# Substitutions in a minibinder against a Burkholderiales polyketide cyclase

The binder covers a surface where a helix lies beside exposed loops and short stretches of strand, offering nonpolar side chains, amides and backbone groups. The target is a Burkholderiales protein of the polyketide cyclase/dehydrase and lipid transport family, possibly a single domain of it.

Target sequence: MAYFSHSILLNVGADKAWDALRDVGNLHTRLVRGFVVECEFDGSARLLTFANGVRTTERIVAISESNRRVSWSAISERIAHHNASAQVVPEGPGSCRFIWSVDVLPDSIAPSIEAMVQAGLQSIKLTLEQEGAV

Starting sequence of the 93-residue binder: SYEDALEIVEEIEDHVEEKGYSDKLKKLVKKMKKRVKKGKSDPDLAEDALEIILALVQNGERGRAVMYAYLFNAAGVIDDEALKALLEIIESN

This is the structural model for those sequences.
């Protein structure tokens, strides 16, 4: 059973990062521009197209305003089990920490998913800290 | 691993062909693919990866460039020092 958690410091306020994260159907424009290139959201699940052409369905499990946290489960034939969460934690005025945690089976796919999580965190930083980032 | 590196290069090849990018970039990708198939040493593959990623940035594909940089690092094509340097270049361009 594989678990990992990674985070990145964002030089934007927690409210800005949370506003982008909670808008789960628009992550491709608001959270991870150029990393995810398409998103089709039906109110409960999102079909993502990643920049490398991979398509993945993600079921939104929870959106918690009080914890600034979203959790979801990715669905594909290579995944036996997946639960992920993203959480925004304030770290002073104008900055926050974006925390992305994953539980996944089988263990064999964890390195690939971990690499994508780390790349996604960098994309979040690029997206949120660029133009219109105030 | 060799298999992970080959998968990444094949995805890049498909993308570059689909976008109709320059013949120079297509040749870079085919060169790396051949080296991966031959089991070329890590220094040669790392240089190929860097050239391809920088070319993707020049074509306005920063998000994709970030994705492939991390995937190449996880596959062992580039080390952590090279990854850090690449991310700084991608961020500044």

All structures and binding outcomes here come from computation, and none from measurement. Each mutant is built on the running best, initially the starting design, and compared with it.

## The middle of binder helix 4

The first mutant, Y68F, removes the hydroxyl from a binder tyrosine that only grazes target N52. The substitution is predicted to be affinity-neutral, and the running best stands. F68 rests against N52, and the hydroxyl appears dispensable in this pose.

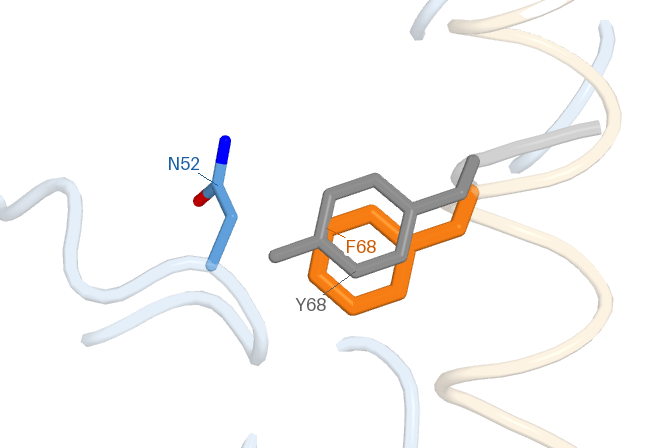
Y68F beside target N52, with the old side chain in gray, the new one in orange and target residues in blue. These views use one predicted model apiece and draw its polar contacts as dashes; the text goes by what most predictions agree on, which may be fewer bonds.

M67I replaces a methionine lying against target F35, F50, A51, N52 and M116. One would expect this mutant to bind far more tightly, and it becomes the running best. I67 keeps these partners except F50, and the pose shifts. Binder R64 now contacts target N52 and hydrogen-bonds to its backbone, binder E7 forms a salt bridge with target R78, and binder V66 leaves target Q122. The shorter, stiffer isoleucine may seat the helix better on this largely nonpolar patch.

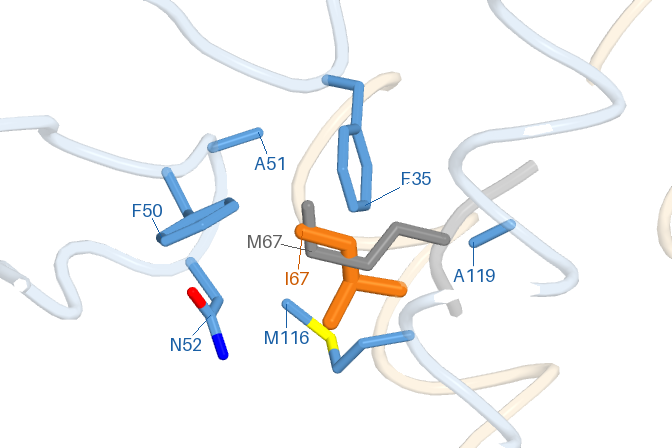
M67I with target F35, F50, A51, N52, M116 and A119.

## Binder helices 1 and 4

I8L changes a helix 1 residue that has no persistent contact with the target. The modelled grip is tighter than before, and the substitution is carried forward. L8 also stays clear of the target, so contacts do not explain the gain, although leucine's greater helix propensity could contribute.

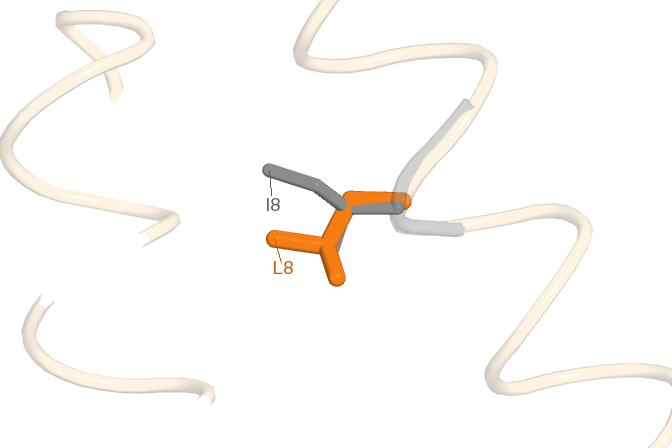
I8L, with no target residue close enough to be drawn.

I67D/Y70N alters both the isoleucine against target F35, A51, N52 and M116 and the tyrosine against target A115, Q118 and A119. The pair is predicted to reduce affinity severely and is discarded. The mutant cannot be placed reliably on the target. Burying a carboxylate and removing an aromatic ring could each be costly, but their effects cannot be separated here.

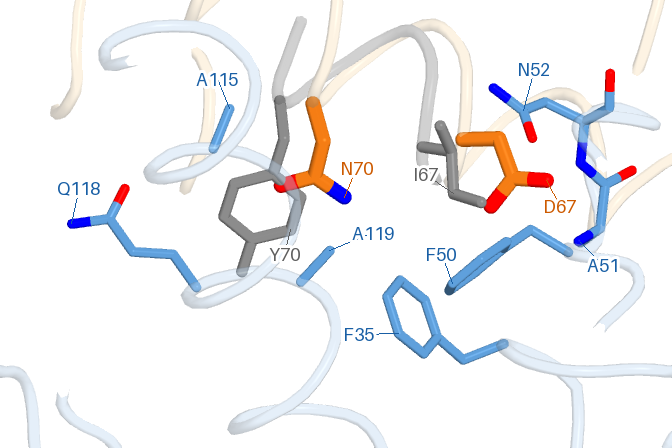
I67D/Y70N laid onto the earlier design's pose, with target F35, F50, A51, N52, A115, Q118 and A119.

H15F replaces a helix 1 histidine that at this stage makes no lasting target contact. The mutant is expected to bind more weakly and is not kept. F15 finds no partner either, leaving the decline unexplained by contacts.

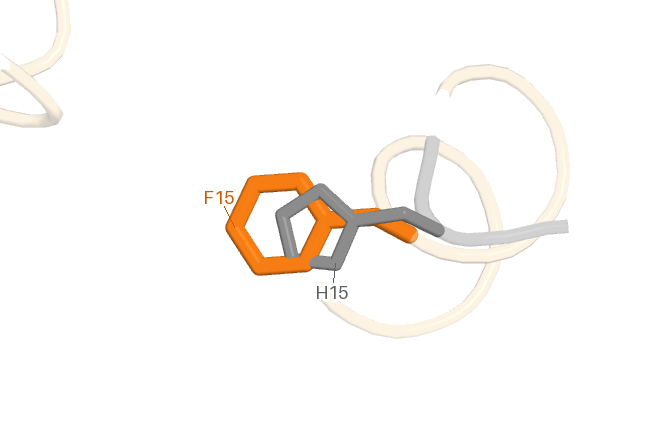
H15F, with no target residue near enough to show.

R64H/V66L changes the arginine that touches target N52 and bonds to its backbone, together with a valine now out of steady contact. The predicted grip is tighter, and this mutant becomes the running best. H64 lies against target A51 and N52, while L66 reaches Q122 and S123 on the target helix. Binder H15 now meets N52 and hydrogen-bonds to its backbone, binder Y70 regains Q122, and the E7 salt bridge disappears. Closer fitting to both loop and helix may account for the gain, which cannot be assigned to either substitution alone.

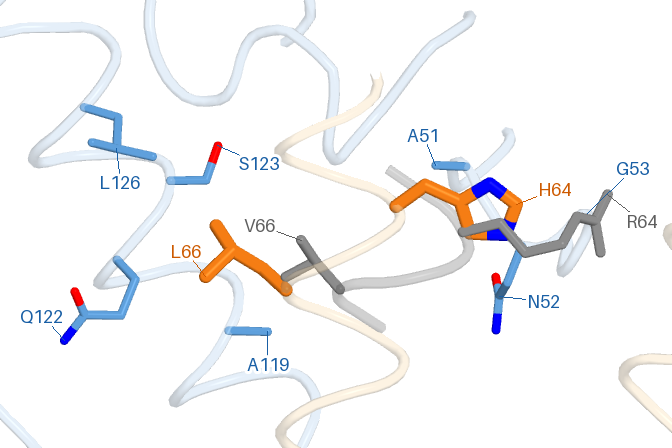
R64H/V66L with target A51, N52, G53, A119, Q122, S123 and L126.

H15F is now made in a setting where the histidine touches target N52 and hydrogen-bonds to the backbone of A51 and N52. The computed effect is a large loss of affinity, so H15 stays. F15 merely brushes A51, and its ring cannot form those hydrogen bonds. Their loss plausibly deepens a penalty that was already present without them.

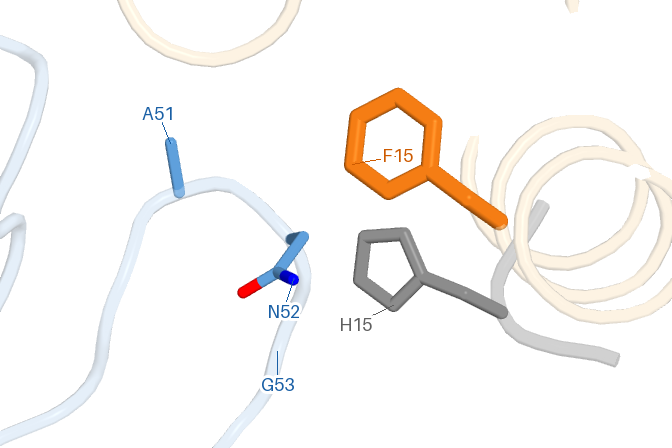
H15F with target A51, N52 and G53.

## Binder positions around the interface

E11S shortens a helix 1 glutamate that has no regular partner on the target. One would expect about equally tight binding, and the running best is unchanged. S11 also makes no stable contact, suggesting that the charge here matters little.

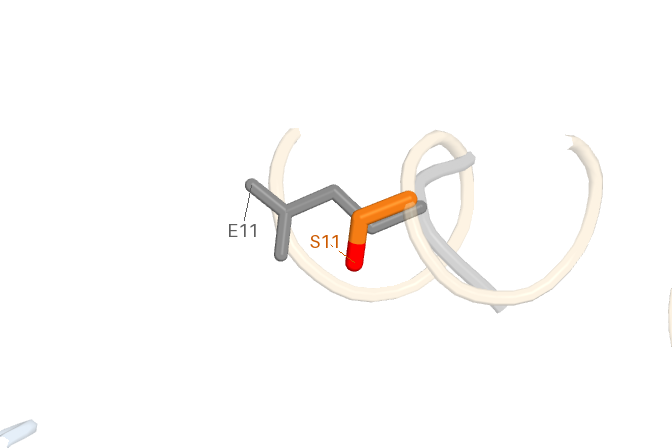
E11S, with no target residue within drawing range.

S41F puts an aromatic ring in place of a binder loop serine that does not engage the target. The modelled grip is far looser, and the mutant is dropped. F41 does not engage it either, but binder H15 loses its contact and hydrogen bond with target N52. The E7 salt bridge to target R78 returns, and binder H64 bonds to the backbone of target A51. The effect seems indirect, perhaps through a disturbed binder loop that repositions helix 1.

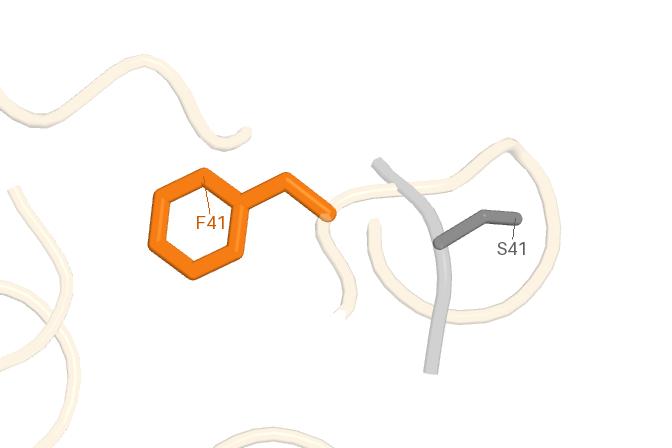
S41F with the old binder laid onto the new pose and no target residue close enough to be drawn.

D14K reverses the charge of a helix 1 residue without sustained target contact. It is predicted to be affinity-neutral and is not adopted. K14 likewise remains unengaged, which probably explains the tolerance.

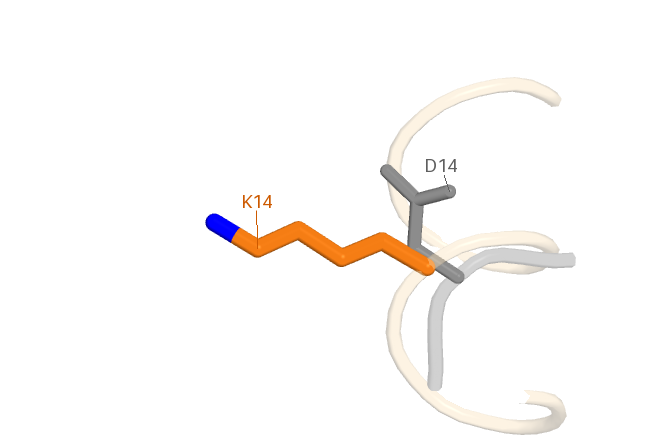
D14K, with no target residue near enough to appear.

## The target loop at A51 and N52

Y68F is made again, with the binder tyrosine now resting against target N52. The mutant is expected to bind more weakly, and Y68 is retained. F68 loses steady contact, binder H15 gives up its contact and hydrogen bond with N52, and binder H64 bonds to the backbone of target A51. The hydroxyl may help support the arrangement around H15, which would explain why it was dispensable before H15 engaged the loop.

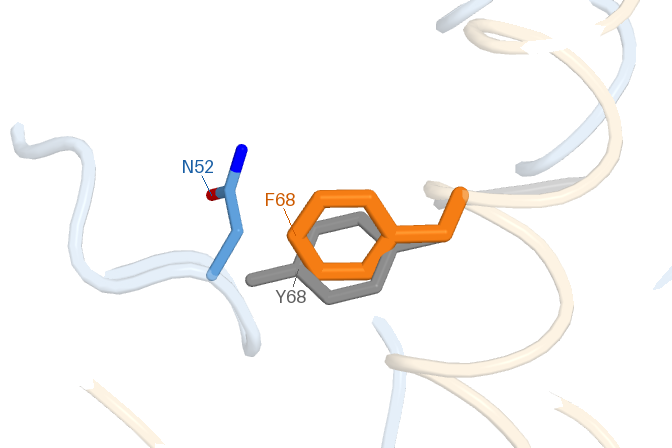
Y68F with target N52.

H15F/E91R replaces the histidine bonded to the backbone of target A51 and N52, along with a helix 5 glutamate that touches target L126. The predicted grip is much looser, and neither substitution is kept. F15 lies against target N52 and G53, R91 still meets L126, and binder Y70 gains a hydrogen bond to target Q122. H15F alone incurs a large penalty on this background, so it could account for the result, leaving the effect of E91R unknown.

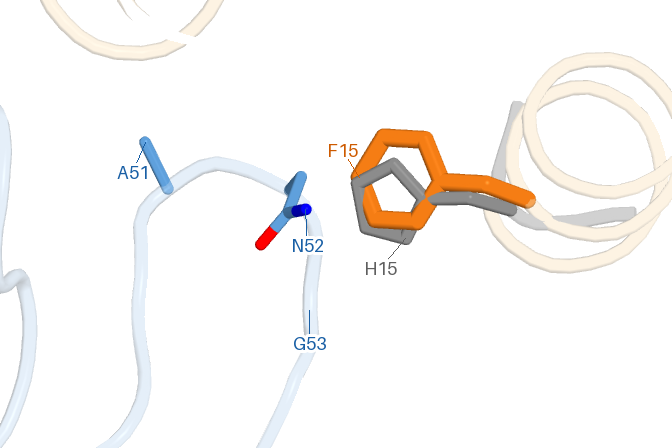
H15F from the H15F/E91R mutant, with target A51, N52 and G53.

## The target helix and the edge of the site

L66M exchanges the leucine against target Q122 and S123 for an unbranched side chain. The computed affinity falls sharply, so L66 remains. M66 touches target A119 and Q122 but misses S123, and binder L87 loses Q122. Leucine's branched end probably fits this stretch of helix better than flexible methionine does.

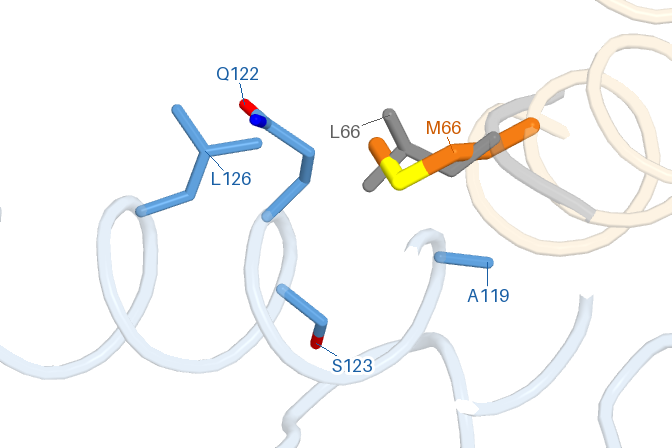
L66M with target A119, Q122, S123 and L126.

Y21W enlarges a binder loop tyrosine that only skims target A51. One would expect weaker binding, and the mutant is set aside. W21 has no consistent target contact. So faint a lost contact explains little, though the larger ring may fit poorly beside the loop.

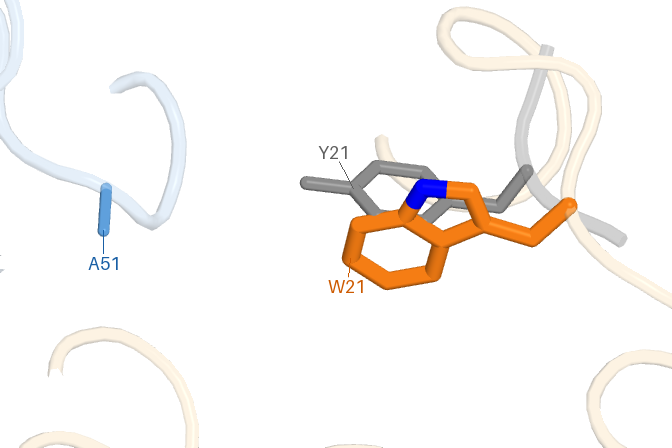
Y21W with target A51.

L71V shortens a helix 4 leucine that now lightly touches target N52, S112 and A115. The modelled grip is far looser, and the running best holds. V71 only grazes A115, while binder L66 gains contact with target A119. These small changes hardly account for so large an effect, but valine may leave a gap or destabilize the helix.

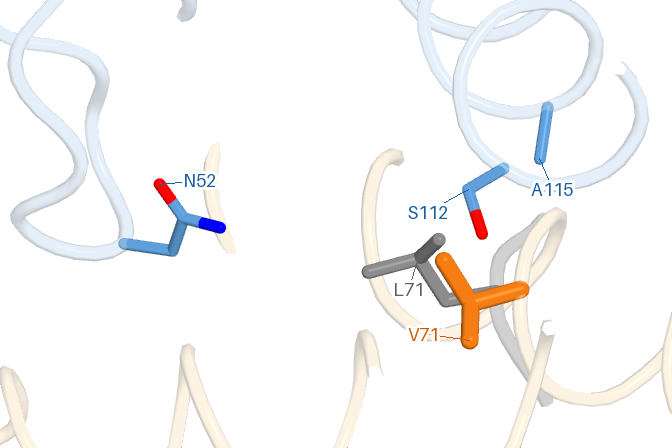
L71V with target N52, S112 and A115.

L66P places proline at the helix 4 position that meets target Q122 and S123. It is predicted to be strongly affinity-reducing and is discarded. No trustworthy binding pose emerges. Proline lacks both leucine's reach and a backbone NH, so it probably distorts the main binding helix.

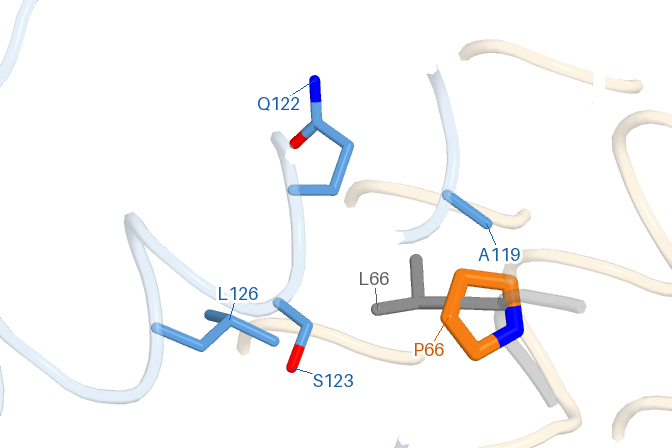
L66P laid onto the earlier design's pose, with target A119, Q122, S123 and L126.

## The interface as a whole

The best design overall carries I8L/R64H/V66L/M67I. It is predicted to bind far more tightly than the starting design, with a confidently modelled interface.

Final sequence: SYEDALELVEEIEDHVEEKGYSDKLKKLVKKMKKRVKKGKSDPDLAEDALEIILALVQNGERGHALIYAYLFNAAGVIDDEALKALLEIIESN

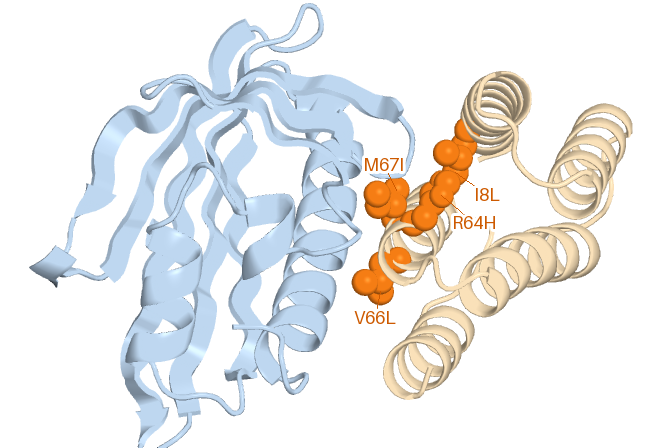
The final complex, with the target in pale blue, the binder in pale orange and side chains that differ from the start as orange spheres.

The predictions favor a binder whose helix 4 bridges the target's loops and helix with branched nonpolar side chains. Isoleucine at binder position 67 suits the patch of target F35, A51, N52 and M116, and leucine at 66 suits target Q122 and S123. The ring of binder Y70 covers target A115, Q118, A119 and Q122. Binder R62, L87 and E91 extend the interface across target Q122, L126 and Q130, although none is tested alone.

At the target's A51 and N52 loop, the models favor polar rings: binder H15 for backbone hydrogen bonds, with H64 and Y68 alongside. They also prefer leucine at binder positions 8 and 71 despite little or no direct contact, while tolerating E11S and D14K. The predictions argue against phenylalanine at 15 or 41, or at 68 once H15 engages the loop, and against tryptophan at 21, methionine or proline at 66, valine at 71, and the combination of aspartate at 67 with asparagine at 70.